A nanobody against a Shewanellaceae STAS domain

The surface covered by this nanobody was a mostly helical face of a STAS domain-containing protein from Shewanellaceae. Aromatic and small aliphatic side chains lay there among polar and charged ones.

Target sequence: MAEFQNYNNYCKVTGRLARQDVVTLWPKQDTLLAAEVELMDLSALEFIDSSGIAFLFHLVEQQQQANKPLKLINPAEQLQPLIALYNLQTLFSEA

Starting nanobody: QVQLVESGGGLVQAGDSLRLSCAASGRSSRFALMGWFRQALGKEREFVAVISWLDGSTYYTDSVKGRFTISRDNAKNTVYLQMNSLKPEDTAVYYCARGIGFPDYDTYYEEDFPYWGQGTQVTVSS

Predicted complex (target, then binder):
């Protein structure tokens, strides 16, 4: 299951974030990000599926609604088709 | 924080129609995946239909395709299940479910959804 490692304004996401993991993480989503986090780094994710992607996008939007800007960085190649399909390029910082 | 309340169940005859509603409250997300499941007496809860909150795309189990329609009303935070041409084998408790995702799997399981309503009984007599 994915772990959210917070360092000041930075959160590194590690492990796997698949459908079953999202079911566990969604009810406790308010515990995952420290208040000052502005960037979520995806480079250490070992696995993610479409449910995991939807969950990360949900977190970005929840933070935006709370006036806490959050961007995703270092997305794996497998995210690109879904980003394009759902027109979600603005959720990511440019590399 | 998420509450789901189903309504619209009842007793009908084969061939009749019913419309189920599921009102959601609490935390919202445009990446929500809303669904209907059903559980007949003595059976496991089974997938019926899902709808993406983002783009309205849907997916149905084979036994209800062409007869059931899942739809949404974003303004009312409500999901519907229009059930036409009902059969006795559609008799079950129907449950609304809420998760996160897209309708891109071949099927869905009870374990895929963290939030559930209390259910509404649908009984179809021959």
């Amino acid at each position: 299951m994915a772990e959210f490692q917070n360092y000041n304004n930075y959160c590194k996401v590690t492990g796997r974030l698949a459908r079953q993991d999202v079911v566990t993480l969604w009810p406790k989503q308010d515990t995952l990000l420290a208040a000052e986090v502005e960037l979520m780094d995806l480079s250490a994710l070992e696995f993610i599926d479409s449910s995991g992607i939807a969950f990360l996008f949900h977190l970005v939007e929840q933070q935006q609604q709370a006036n806490k800007p959050l961007k995703l960085i270092n997305p794996a190649e497998q995210l690109q088709p879904l980003i394009a399909l759902y027109n979600l390029q603005t959720l990511f910082s440019e590399a | 924080q998420v509450q789901l309340v189903e309504s619209g169940g009842g007793l009908v005859q084969a061939g009749d129609s019913l419309r189920l509603s599921c009102a959601a409250s609490g935390r919202s997300s445009r990446f929500a995946l809303m669904g209907w499941f059903r559980q007949a007496l003595g059976k496991e809860r089974e997938f019926v239909a899902v709808i993406s909150w983002l783009d309205g795309s849907t997916y149905y189990t084979d036994s209800v395709k062409g007869r059931f329609t899942i739809s949404r009303d974003n303004a009312k935070n409500t999901v519907y299940l229009q059930m036409n041409s009902l059969k006795p084998e559609d008799t079950a408790v129907y449950y609304c479910a809420r998760g996160i995702g897209f309708p891109d799997y071949d099927t869905y399981y009870e374990e895929d959804f963290p939030y559930w309503g209390q259910g509404t009984q649908v009984t179809v007599s021959s």

Every structure and effect described here came from computation, with nothing measured at the bench. Numbering is sequential along each chain and follows no antibody scheme. Each step altered the parent sequence, meaning the best design up to that point.

The first step combined S52G/I100F. Binder S52, in CDR2, had no steady partner, while I100, in CDR3, lay against target V22, W26, A54, F55 and H58. The result was a predicted loss. F100 no longer reached A54 or F55, and G52 made no lasting contact. The ring may have fitted poorly, though the glycine could also have contributed.

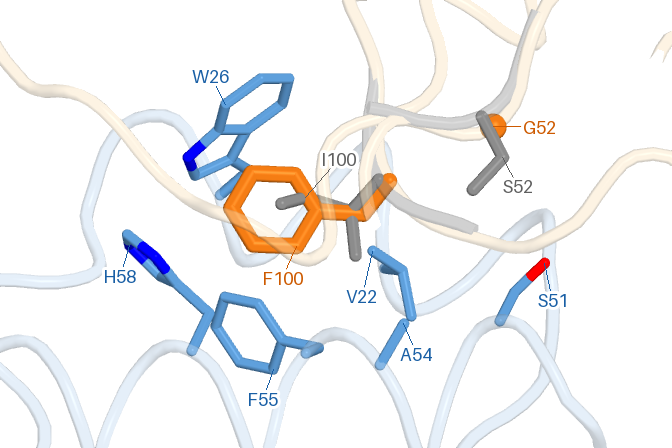
S52G/I100F near target V22, W26, A54, F55 and H58, with old side chains in gray, new ones in orange and target residues in blue. These views use one predicted model apiece and draw its polar contacts as dashes; some don't hold up in repeat predictions, and the text doesn't count them.

Next came R27D/D104L. In CDR1, R27 touched target Q29 and Q62 and formed a salt bridge with D30, while D104 in CDR3 hydrogen-bonded to target S50. Computed binding went down sharply, and the nanobody could not be placed reliably. Repulsion from D30 or the loss of the serine's partner could have been responsible.

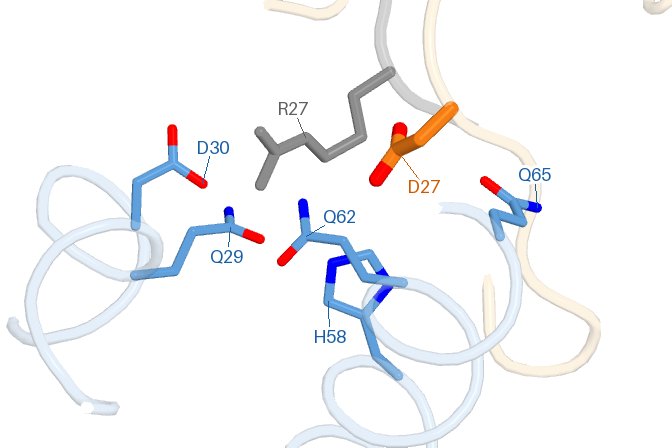
R27D with target Q29, D30 and Q62.

F102D replaced a CDR3 ring that rested on target S50, A54 and Y86. The swap was predicted to be severely damaging. No dependable bound arrangement emerged, probably because a short carboxylate was a poor substitute for a ring covering alanine and tyrosine.

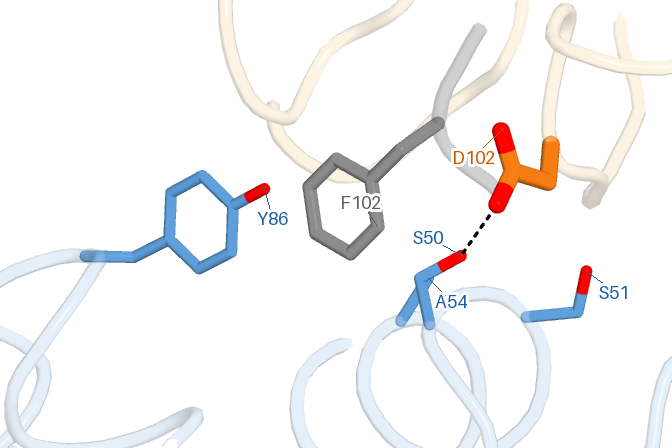
F102D with target S50, A54 and Y86.

I100D put an acid where the binder's isoleucine met the patch around target W26, A54 and F55. The predicted effect was strongly negative, and the binding geometry became uncertain. Stripping water from a charge on so nonpolar a surface was the likely cost.

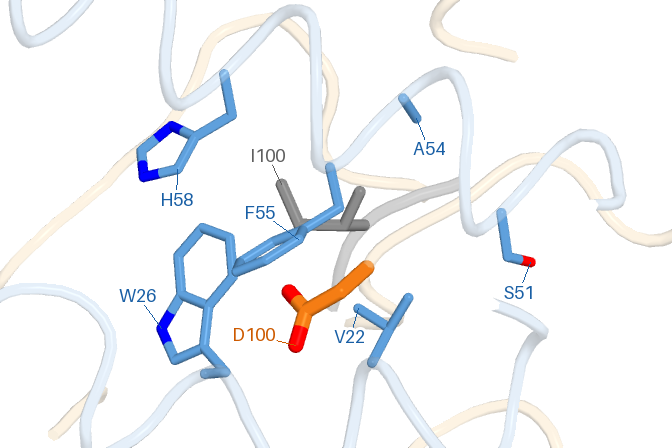
I100D with target V22, W26, A54, F55 and H58.

Y105F removed the hydroxyl from a CDR3 tyrosine that leaned on target R19 and hydrogen-bonded to D49 and S51. This gave a predicted gain, and F105 entered the parent sequence. The ring lay against R19 and D49 without those hydrogen bonds, which perhaps had not repaid the cost of taking the hydroxyl out of water.

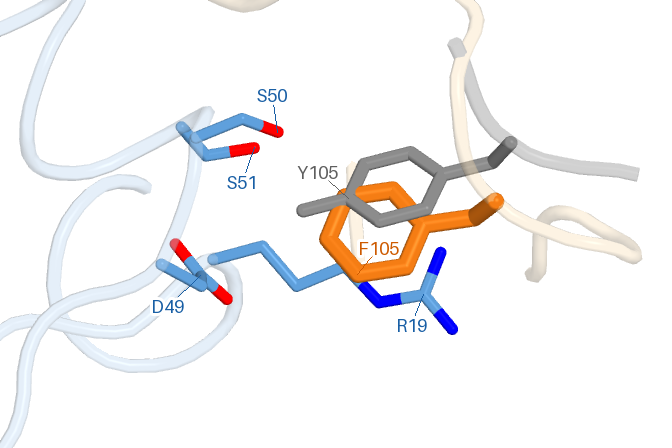
Y105F with target R19, D49 and S51.

D112S changed a CDR3 aspartate that sat against target R19 in a salt bridge. It was expected to reduce affinity. The serine still hydrogen-bonded to R19, but binder F105 lost its packing on that arginine. A neutral hydrogen bond apparently could not replace the charge pair.

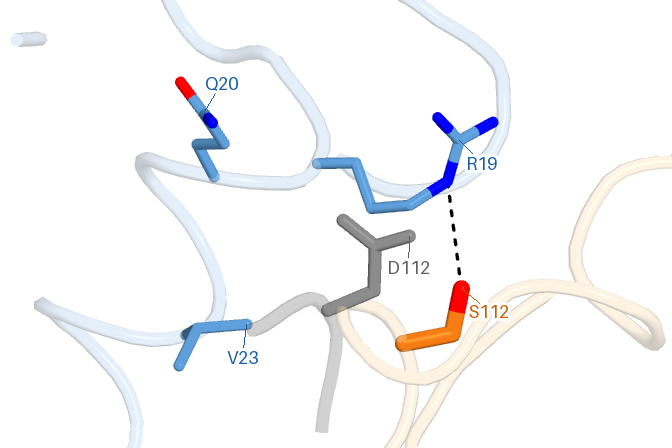
D112S with target R19, Q20 and V23.

In S28Q/Y108R, the original CDR1 serine only grazed target H58 and Q62, and the CDR3 tyrosine just brushed R19. Computed binding went down. Neither new side chain held a steady contact, and although binder E111 gained a salt bridge to R19, F105 slipped off that residue. The cost could not be assigned to either swap.

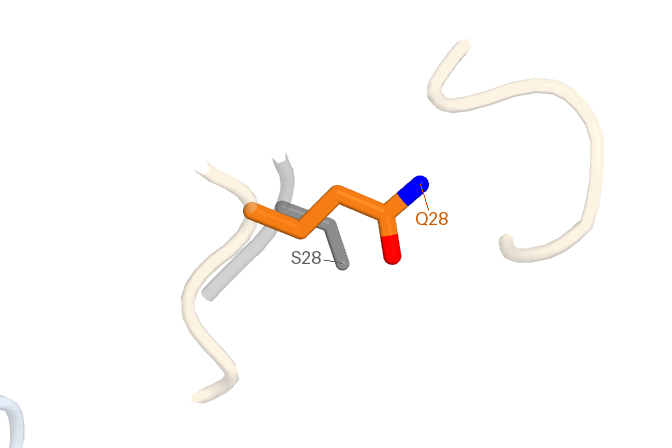
S28Q, with no target residue near enough to be drawn.

The following step was F31I/I100T. F31, in CDR1, nestled among target A54, F57, H58, E61 and L88, while I100 touched W26, A54, F55 and H58. The predicted effect was negative. I31 retained only A54 and F57, and T100 only W26 and H58, so thinner packing at either site may have been to blame.

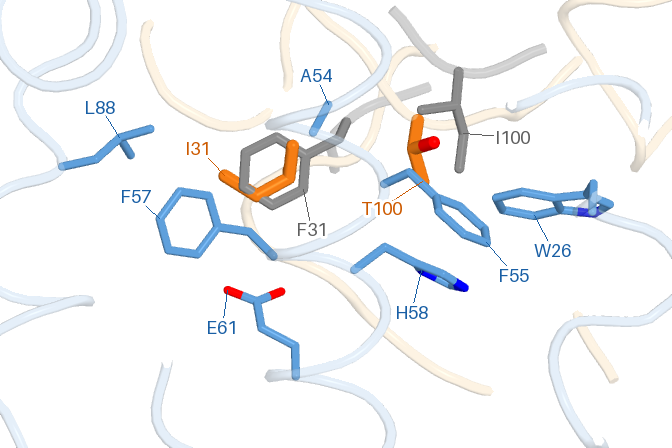
F31I/I100T with target W26, A54, F57, H58, E61 and L88.

F31R exchanged that same ring, beside target F57 and L88, for a long cation. A large predicted loss followed, with no trustworthy placement of the nanobody. Despite the nearby target E61, the site seemed to prefer a broad hydrophobic group to a positive charge.

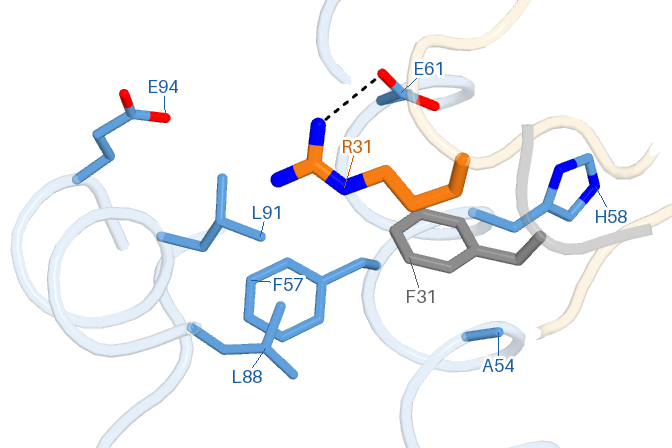
F31R with target F57, H58, E61 and L88.

Y115D altered the end of CDR3, where the tyrosine lay on target W26 and P27. The swap was predicted to be tolerated, with essentially no change, and was not kept. D115 only skimmed W26, while binder S29 and the backbone of R30 gained hydrogen bonds to target E61. Those may have compensated, or the ring may have contributed little.

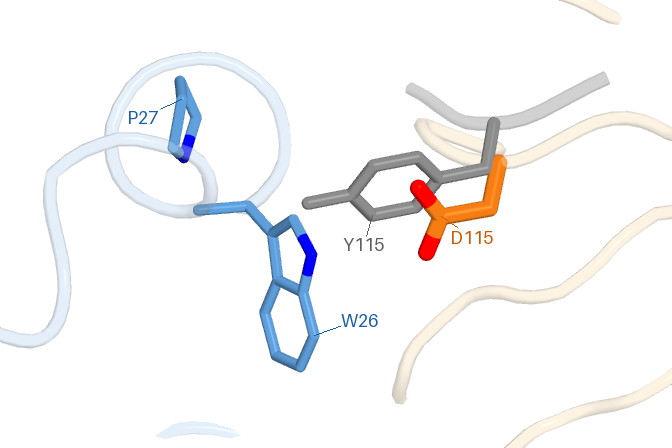
Y115D with target W26 and P27.

I100T was then tried alone, at the position touching target W26, A54, F55 and H58. Computed binding fell. The threonine stayed on W26 and A54 but let go of F55 and H58, and its hydroxyl was probably ill suited to this largely nonpolar patch.

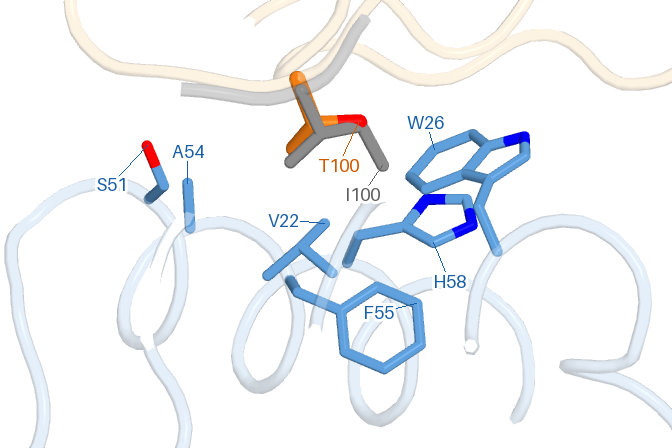
I100T with target W26, A54, F55 and H58.

P114F replaced a CDR3 proline resting on target V23 and W26. It was predicted to be advantageous and was carried forward. F114 had the same partners, which a larger ring plausibly covered better. Hydrogen bonds also appeared between CDR1 and target E61 and Q62, so the benefit need not have been purely local.

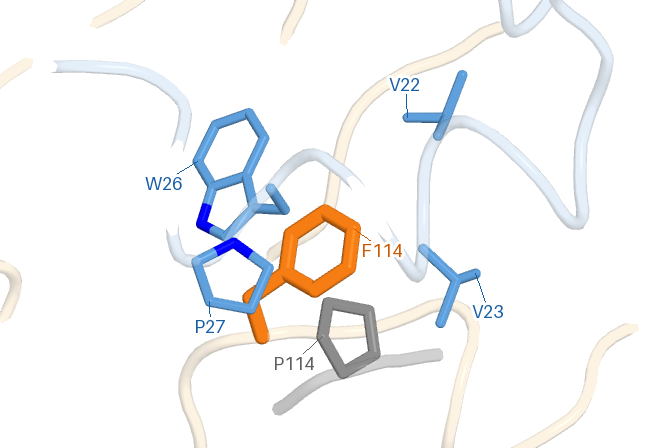
P114F with target V23, W26 and P27.

I100V/D112E shortened the side chain now touching target W26, A54 and H58, and lengthened the acid paired with R19. Together they were expected to enhance affinity, and both joined the parent sequence. V100 held W26 and A54, while E112 kept the salt bridge and also reached target V23. Valine resembles threonine in shape but is nonpolar, which may have made it acceptable, and glutamate's reach may have helped. Neither swap was tested alone.

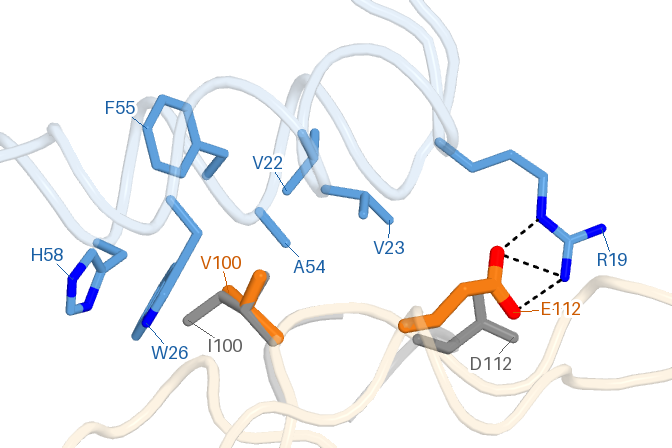
I100V/D112E with target R19, V23, W26, A54 and H58.

R27K/F105Y changed an arginine that packed against and hydrogen-bonded to target Q62, along with the ring beside R19 and D49. The outcome was a predicted loss. K27 kept only the hydrogen bond, and Y105 recovered its bonds to target D49 and S51. This agreed with the earlier preference for phenylalanine, although the lysine may have shared the cost.

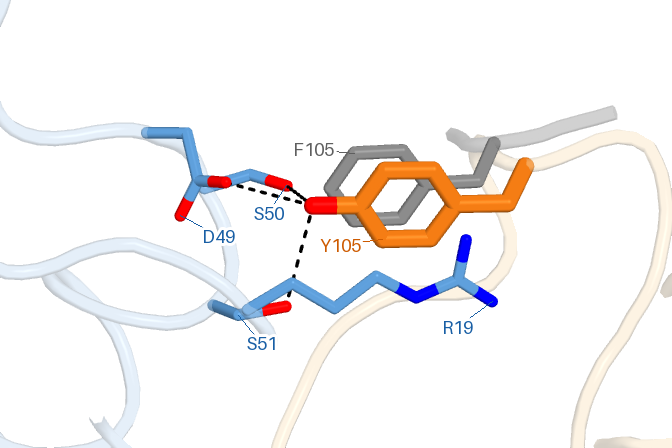
F105Y with target R19, D49 and S51.

Y108D placed an acid where the binder's tyrosine made only glancing contact with target R19. The predicted effect was strongly negative. D108 remained just as marginal, while F105 came off R19 and CDR1 traded its hydrogen bonds to target E61 for contacts with Q29 and D30. The local contacts did not explain so large a drop; the tyrosine may have supported the shape of CDR3.

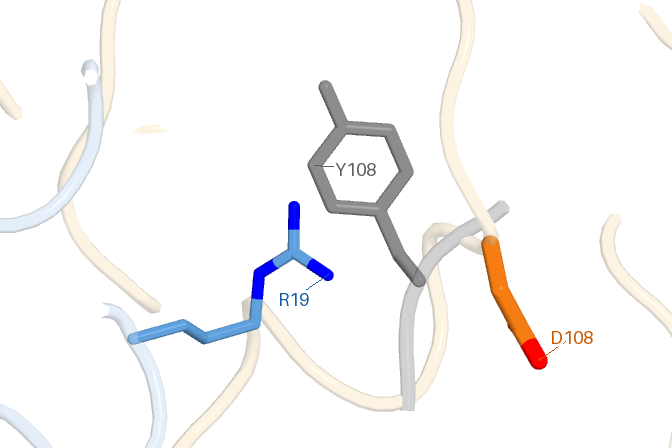
Y108D with target R19.

G101D added a side chain to a CDR3 glycine that lightly touched target A54. Computed binding dropped steeply. D101 scarcely met target S51 and A54, while its neighbors V100 and F102 lost their packing on A54 and S50, respectively. The loop probably had little room for a charged group, or needed glycine's backbone freedom.

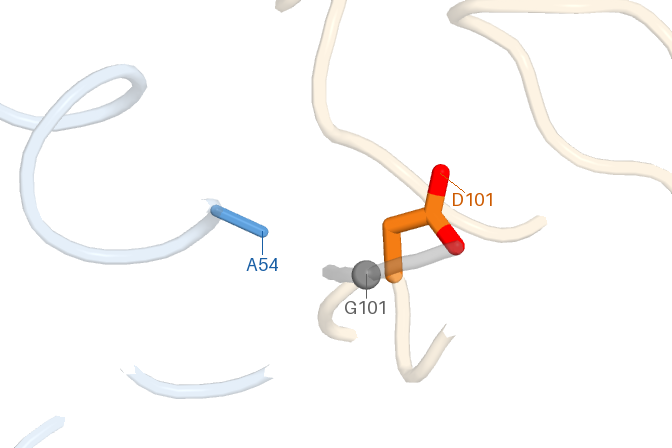
G101D with target A54.

The best design overall carried I100V/Y105F/D112E/P114F. It showed a large predicted gain over the start, and its interface was modelled with confidence.

Final nanobody: QVQLVESGGGLVQAGDSLRLSCAASGRSSRFALMGWFRQALGKEREFVAVISWLDGSTYYTDSVKGRFTISRDNAKNTVYLQMNSLKPEDTAVYYCARGVGFPDFDTYYEEEFFYWGQGTQVTVSS

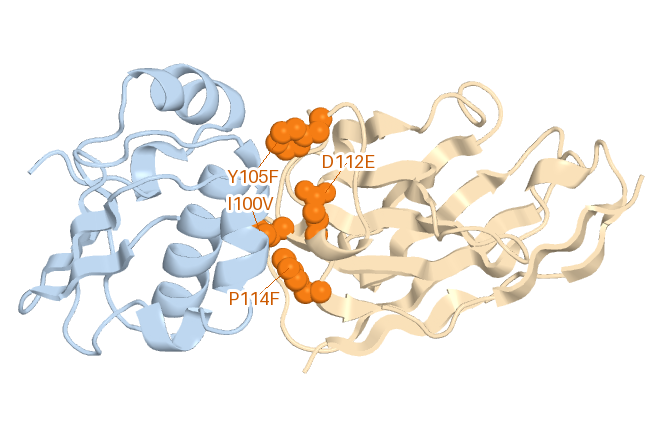
The whole final complex, with the target in pale blue, the binder in pale orange and the side chains that differ from the start as orange spheres.

Taken together, the predictions favored a hydrophobic center with polar partners around it. On the binder, that meant phenylalanine at 31 against target F57 and L88, at 102 against A54 and Y86, and at 114 against V23 and W26, with a compact nonpolar residue, valine or isoleucine, at 100. Around target R19, they favored phenylalanine over tyrosine at binder position 105 and an acid at 112, glutamate in the best design. They also favored leaving binder G101 and Y108 alone despite their sparse contacts, whereas Y115 appeared replaceable. The changes to avoid were charge at binder positions 31, 100, 101, 102 or 108, a hydroxyl at 100, and loss of the salt bridge to target R19.